Designing a minibinder for a PrcB C-terminal domain-containing protein

How can a small protein grip a surface made largely of beta strands, where greasy side chains, polar groups and exposed backbone lie side by side? That is the problem posed by this PrcB C-terminal domain-containing protein from Flavobacteriales. Every structure and binding outcome here is computed, not measured.

The target: MNKKHTFYFGFVLTTIIGLQACGTTNEVLDEKPSEVIVEVMDVAFKNVASGNLQGDGAEGINEGGVVINSQEEWTSLMTKMNSVNEAVKEQSIDFNNTTVLAYFDQIRGSGGYTVEFASVSQTSKSIQVQIKRTASDGNDIEIMTQPYSIVFIEKTDKTVVFINQ

The starting binder, 83 residues long: SLGVVALTKGGRDYELILSINRDGPPSIVLIVLVDDTQKTLEYSDDRVSAKINRIDGNDVVVDVYDEDGDFKTVTFDLSEIQQ

In the starting model, the binder's first strand pairs with a target strand, Val4 and Ala6 forming backbone hydrogen bonds with target Val38 and Val36. Each trial alters the baseline, the best design so far. All changes are in the binder.

1. What happens with leucine in place of Ile17, lysine in place of Arg22 and phenylalanine in place of Gln38? The modelled interface deteriorates. On the second strand, Leu17 keeps target Gln128 but loses target Val161, while the loop residue Lys22 lets go of target Gln165. Phe38 still meets target Val161. The binder shifts, and no single change can be blamed.

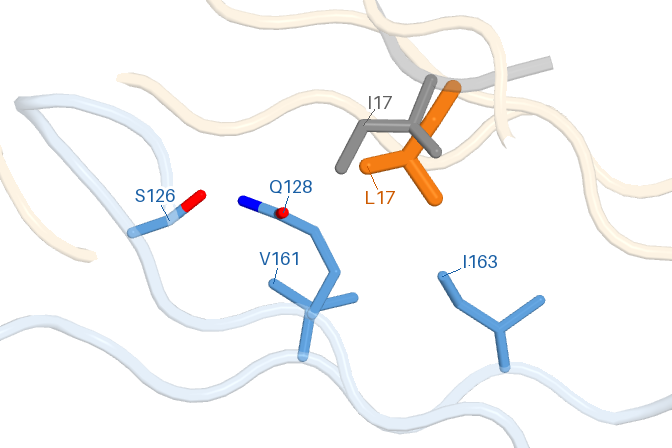
Leucine in place of Ile17, near target Gln128 and Val161, with the old side chain gray, the new orange and target residues blue. In every panel, a dashed line is a polar contact in that particular model; some don't hold up in repeat predictions, and the text doesn't count them.

2. What does aspartate in place of Glu15, on the second strand, do? It is predicted to bind more weakly. Asp15 keeps the hydrogen bonds to target Thr123 and Ser126, but the binder moves and Val4 loses its backbone pairing with target Val38. The shorter side chain may hold its partners only by pulling the binder out of position.

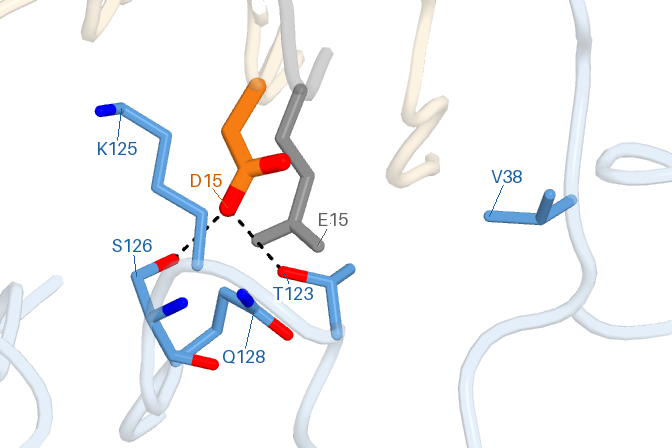
Aspartate in place of Glu15, near target Thr123, Lys125 and Ser126.

3. And histidine in place of Glu15? This comes out far behind in the prediction. The binder has no reliable placement, so new contacts cannot be read. A ring plausibly cannot mimic the way glutamate's flexible carboxylate reaches the hydroxyls of target Thr123 and Ser126.

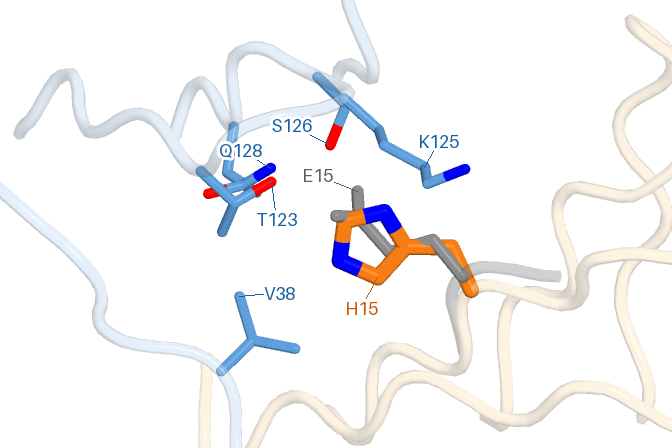
Histidine in place of Glu15, near target Thr123 and Ser126.

4. How does valine in place of Ala6, on the first strand, fare? It is predicted to destabilize the complex. Val6 keeps its backbone bond and adds side-chain contact with target Val36 and Val38, yet binder Val5 loses target Glu35. The extra hydrophobic contact apparently does not make up for disturbing a neighbour.

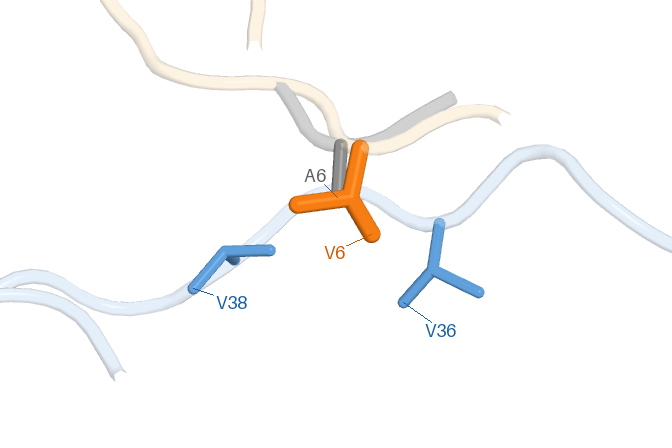
Valine in place of Ala6, beside target Val36 and Val38.

5. What about isoleucine in place of Val5, glutamate in place of Asp23 and glycine in place of Ala50? The prediction hardly moves. Ile5 keeps target Glu35 but loses target Phe11. In its loop, Glu23 retains the salt bridge to target Arg133 and gains a hydrogen bond to target Asn164, but nears the like charge of target Glu63. Position 50 stays off the interface. Gains and losses may cancel.

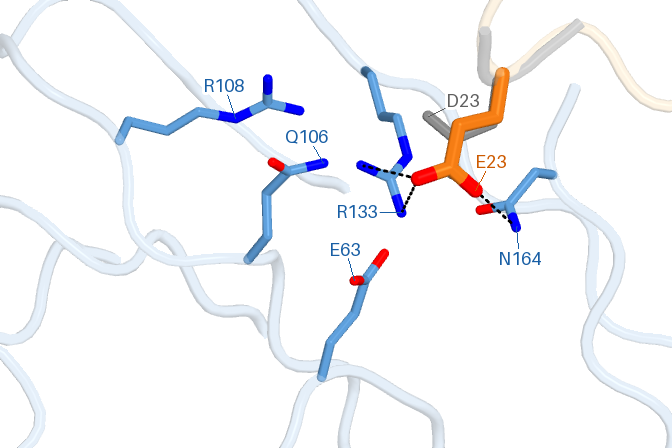
Glutamate in place of Asp23, near target Glu63, Arg133 and Asn164.

6. What follows from leucine in place of Asp35, in a loop? The modelled interface improves, and this becomes the baseline. Aspartate had no steady partner, whereas leucine lies against target Lys125, probably using the hydrocarbon stretch of that side chain. The binder resettles, bringing its Leu2 onto target Val40, Gln128 and Gln130, although the salt bridge to target Arg133 is lost.

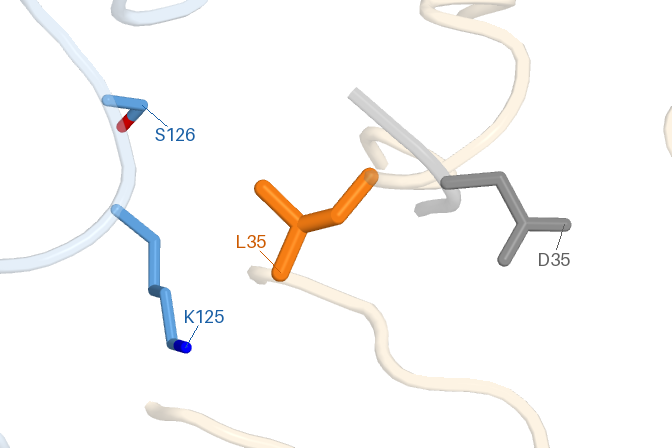
Leucine in place of Asp35, near target Lys125 and Ser126, with the old binder laid onto the new pose.

7. How does aspartate in place of Asn21, on the second strand, turn out? It is predicted to bind much more weakly. The residue trades contact with target Gln165 for a hydrogen bond to target Asn164. As the binder shifts, its Leu2 loses the contacts just gained and its Asp23 approaches target Glu63. The cost may lie in this rearrangement more than in the aspartate itself.

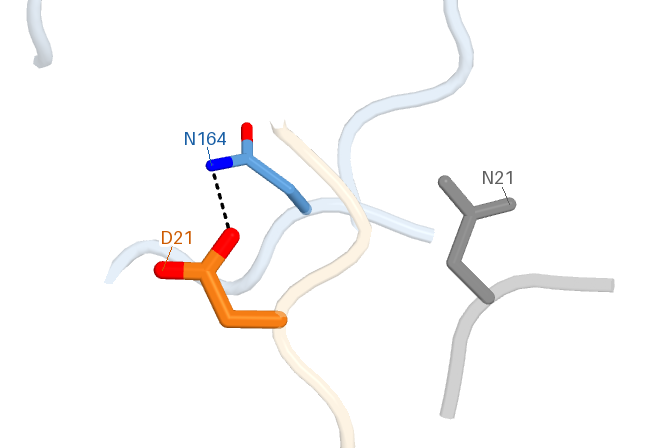
Aspartate in place of Asn21, near target Asn164, with the old binder laid onto the new pose.

8. What comes of glutamine in place of Lys9, aspartate in place of Glu15 and proline in place of Asn21? The design falls far behind in the prediction, with no dependable binding arrangement. Lys9 had only grazed target Pro33. Asp15 was already unfavorable alone, and proline removes a backbone hydrogen-bond donor from a strand, but their shares cannot be separated.

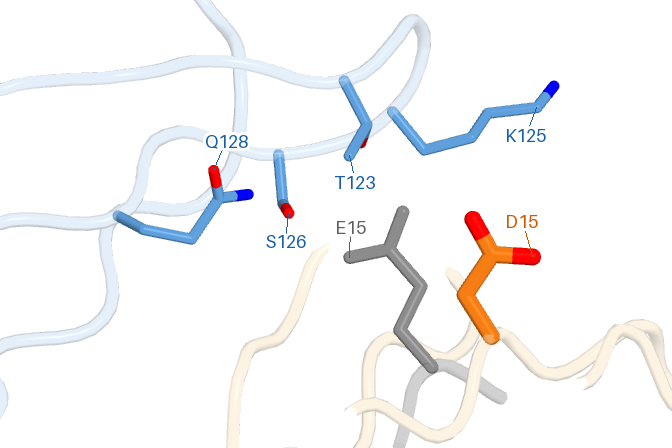
Aspartate in place of Glu15, near target Thr123 and Ser126, with the variant laid onto the earlier design's pose.

9. What about leucine in place of Ala6, valine in place of Leu7 and isoleucine in place of Leu33? Predicted binding is about the same. Leu6 keeps its backbone bond and reaches target Val38, while Val7, like the leucine before it, only brushes the target. On the third strand, Ile33 holds target Val161 but loses target Thr159. A larger residue at position 6 is thus tolerable in this company.

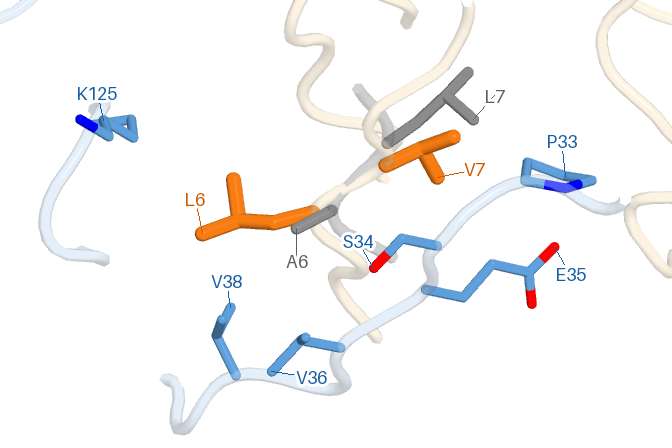
Leucine in place of Ala6 and valine in place of Leu7, along target Pro33 to Val36 and Val38, with the old binder laid onto the new pose.

10. What do alanine in place of Val5, alanine in place of Gly10 and aspartate in place of Asn21 do together? They leave the prediction roughly level. Ala5 gives up firm contact with target Glu35 and Ile37, and Ala10 has no steady partner. Asp21 again bonds to target Asn164, but this time binder Leu2 finds target Ile163 and binder Asp23 regains target Arg133. The effect of Asp21 appears to depend on context.

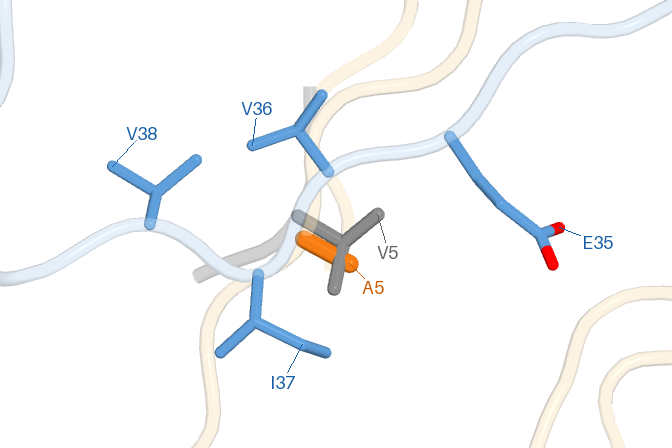
Alanine in place of Val5, beside target Glu35 to Val38.

11. What results from glutamate in place of Gly3, isoleucine in place of Val5 and asparagine in place of Val34? The design is predicted to bind more tightly, and all three changes enter the baseline. Glu3 rests against target Ile37, where glycine had no side chain to offer. Ile5 keeps target Glu35 while releasing target Ile37, and binder Leu7 now meets target Glu35 too. Asn34 makes no steady contact. Fuller coverage of the target strand may explain the gain, though no change is isolated.

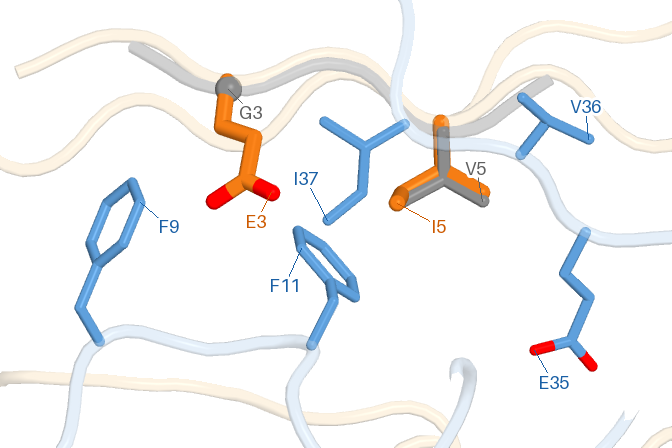
Isoleucine in place of Val5 and glutamate in place of Gly3, near target Glu35 and Ile37, with the old binder laid onto the new pose.

12. What is the effect of tyrosine in place of Val4, on the first strand? The modelled interface deteriorates sharply. Tyr4 keeps target Val38 and Thr123 but loses target Val40. Further along, binder Ala6 and Thr8 lose their backbone bonds to target Val36 and Ser34. The ring is probably too bulky, levering the paired strands apart.

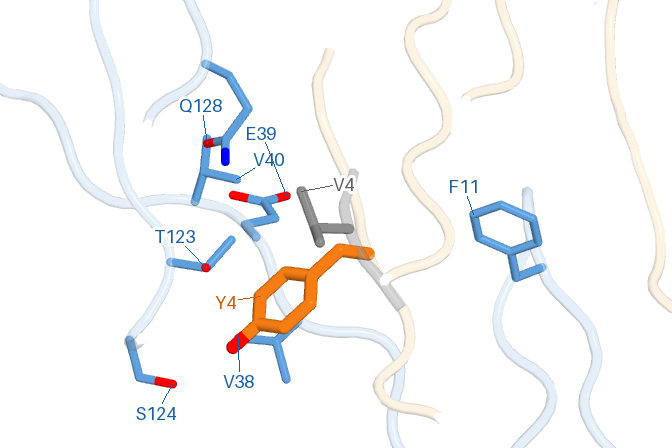
Tyrosine in place of Val4, near target Val38, Val40 and Thr123.

13. How about phenylalanine in place of Leu33, leucine in place of Ile55 and lysine in place of Glu67? These are predicted to destabilize the complex. Phe33 reaches the same target residues as leucine, Thr159 and Val161. On the fifth strand, Leu55 keeps target Pro33 but loses target Glu35, and Lys67 is off the interface. Binder Ser19 also loses target Ile163. The cause could be any of the changes.

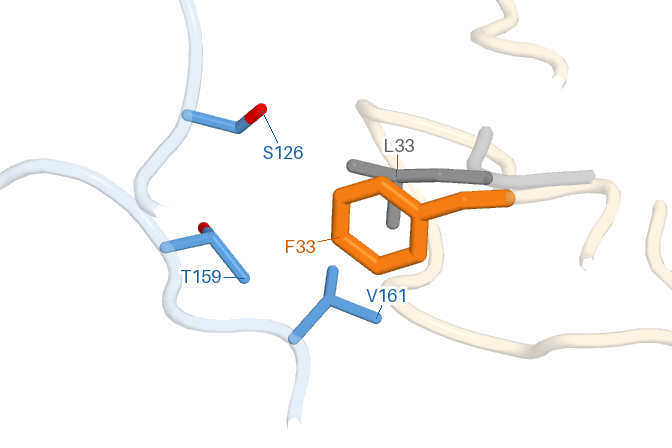
Phenylalanine in place of Leu33, near target Thr159 and Val161.

14. What happens with glutamine in place of Gly10, aspartate in place of Leu35 and proline in place of Ala50? Much weaker binding is predicted. Asp35 gives up target Lys125, and the shifted binder loses Ser19's contacts with target Ile163 and Gln165. This fits trial 6, although Gln10 and Pro50, neither with a steady target partner, could also strain the binder's fold.

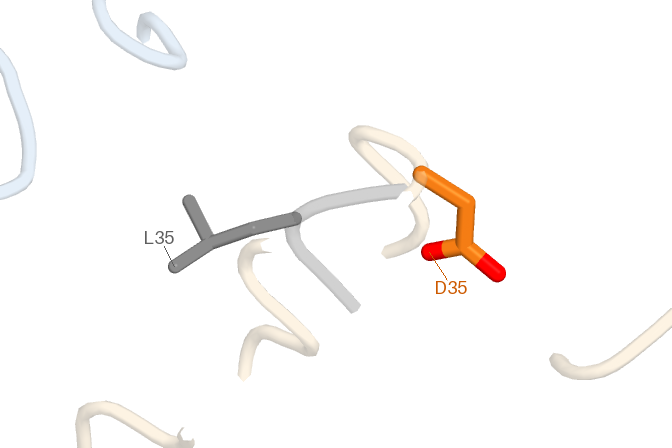
Aspartate in place of Leu35, with the old binder laid onto the new pose and no target residue close enough to draw.

15. And methionine in place of Leu16, valine in place of Ile17 and isoleucine in place of Leu35? The modelled interface is essentially as good as before. Met16 stays off the target, Val17 keeps target Gln128 but loses target Val161, and Ile35 preserves the contact with target Lys125. Either branched hydrophobic residue seems to serve at position 35.

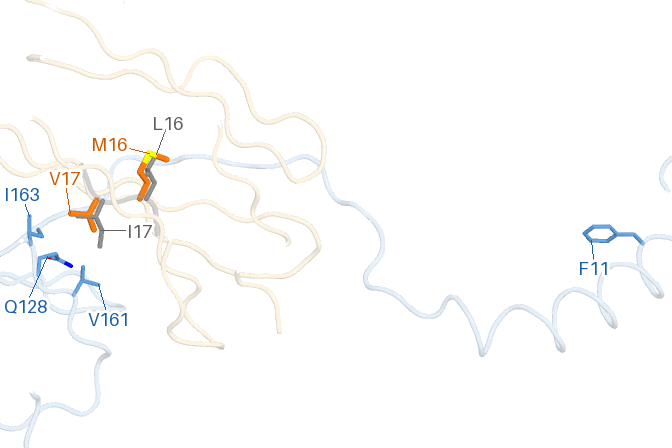
Valine in place of Ile17 and methionine in place of Leu16, with target Phe11, Gln128, Val161 and Ile163.

The best design is that of trial 11, which carries Glu3, Ile5, Asn34 and Leu35 and comes out far ahead of the start in the prediction.

Its sequence: SLEVIALTKGGRDYELILSINRDGPPSIVLIVLNLDTQKTLEYSDDRVSAKINRIDGNDVVVDVYDEDGDFKTVTFDLSEIQQ

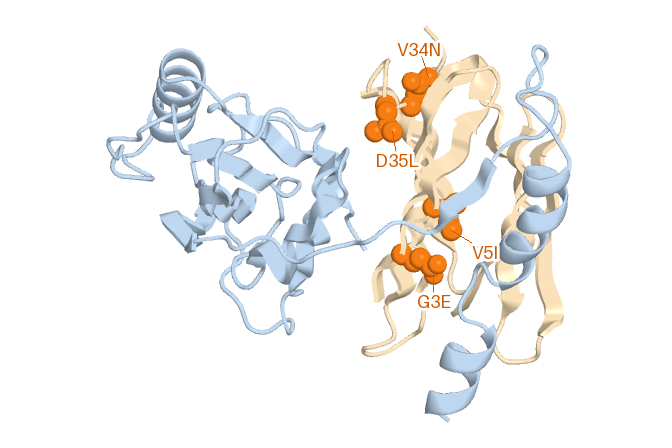
The whole final complex, with the target pale blue, the binder pale orange and side chains that differ from the start as orange spheres.

What, then, does this target want? The predictions favor a binder strand paired through positions 4, 6 and 8 with target Val38, Val36 and Ser34. They favor compact valine at 4, with alanine sufficient at 6, and side chains at 3, 5 and 7 that cover target Ile37 and Glu35. Position 15 does best with glutamate, bonding to target Thr123 and Ser126, and position 35 with leucine or isoleucine against target Lys125.

In the best model, aliphatic binder residues at 17, 29, 31 and 33 cover the patch around target Val161 and Ile163, while binder Ser19 and Ser27 hydrogen-bond to target Gln165, though several of these were never varied. The predictions argue against tyrosine at 4, aspartate or histidine at 15, aspartate at 35 and, in some settings, aspartate at 21. They also caution against buying a local contact at the cost of the strand pairing.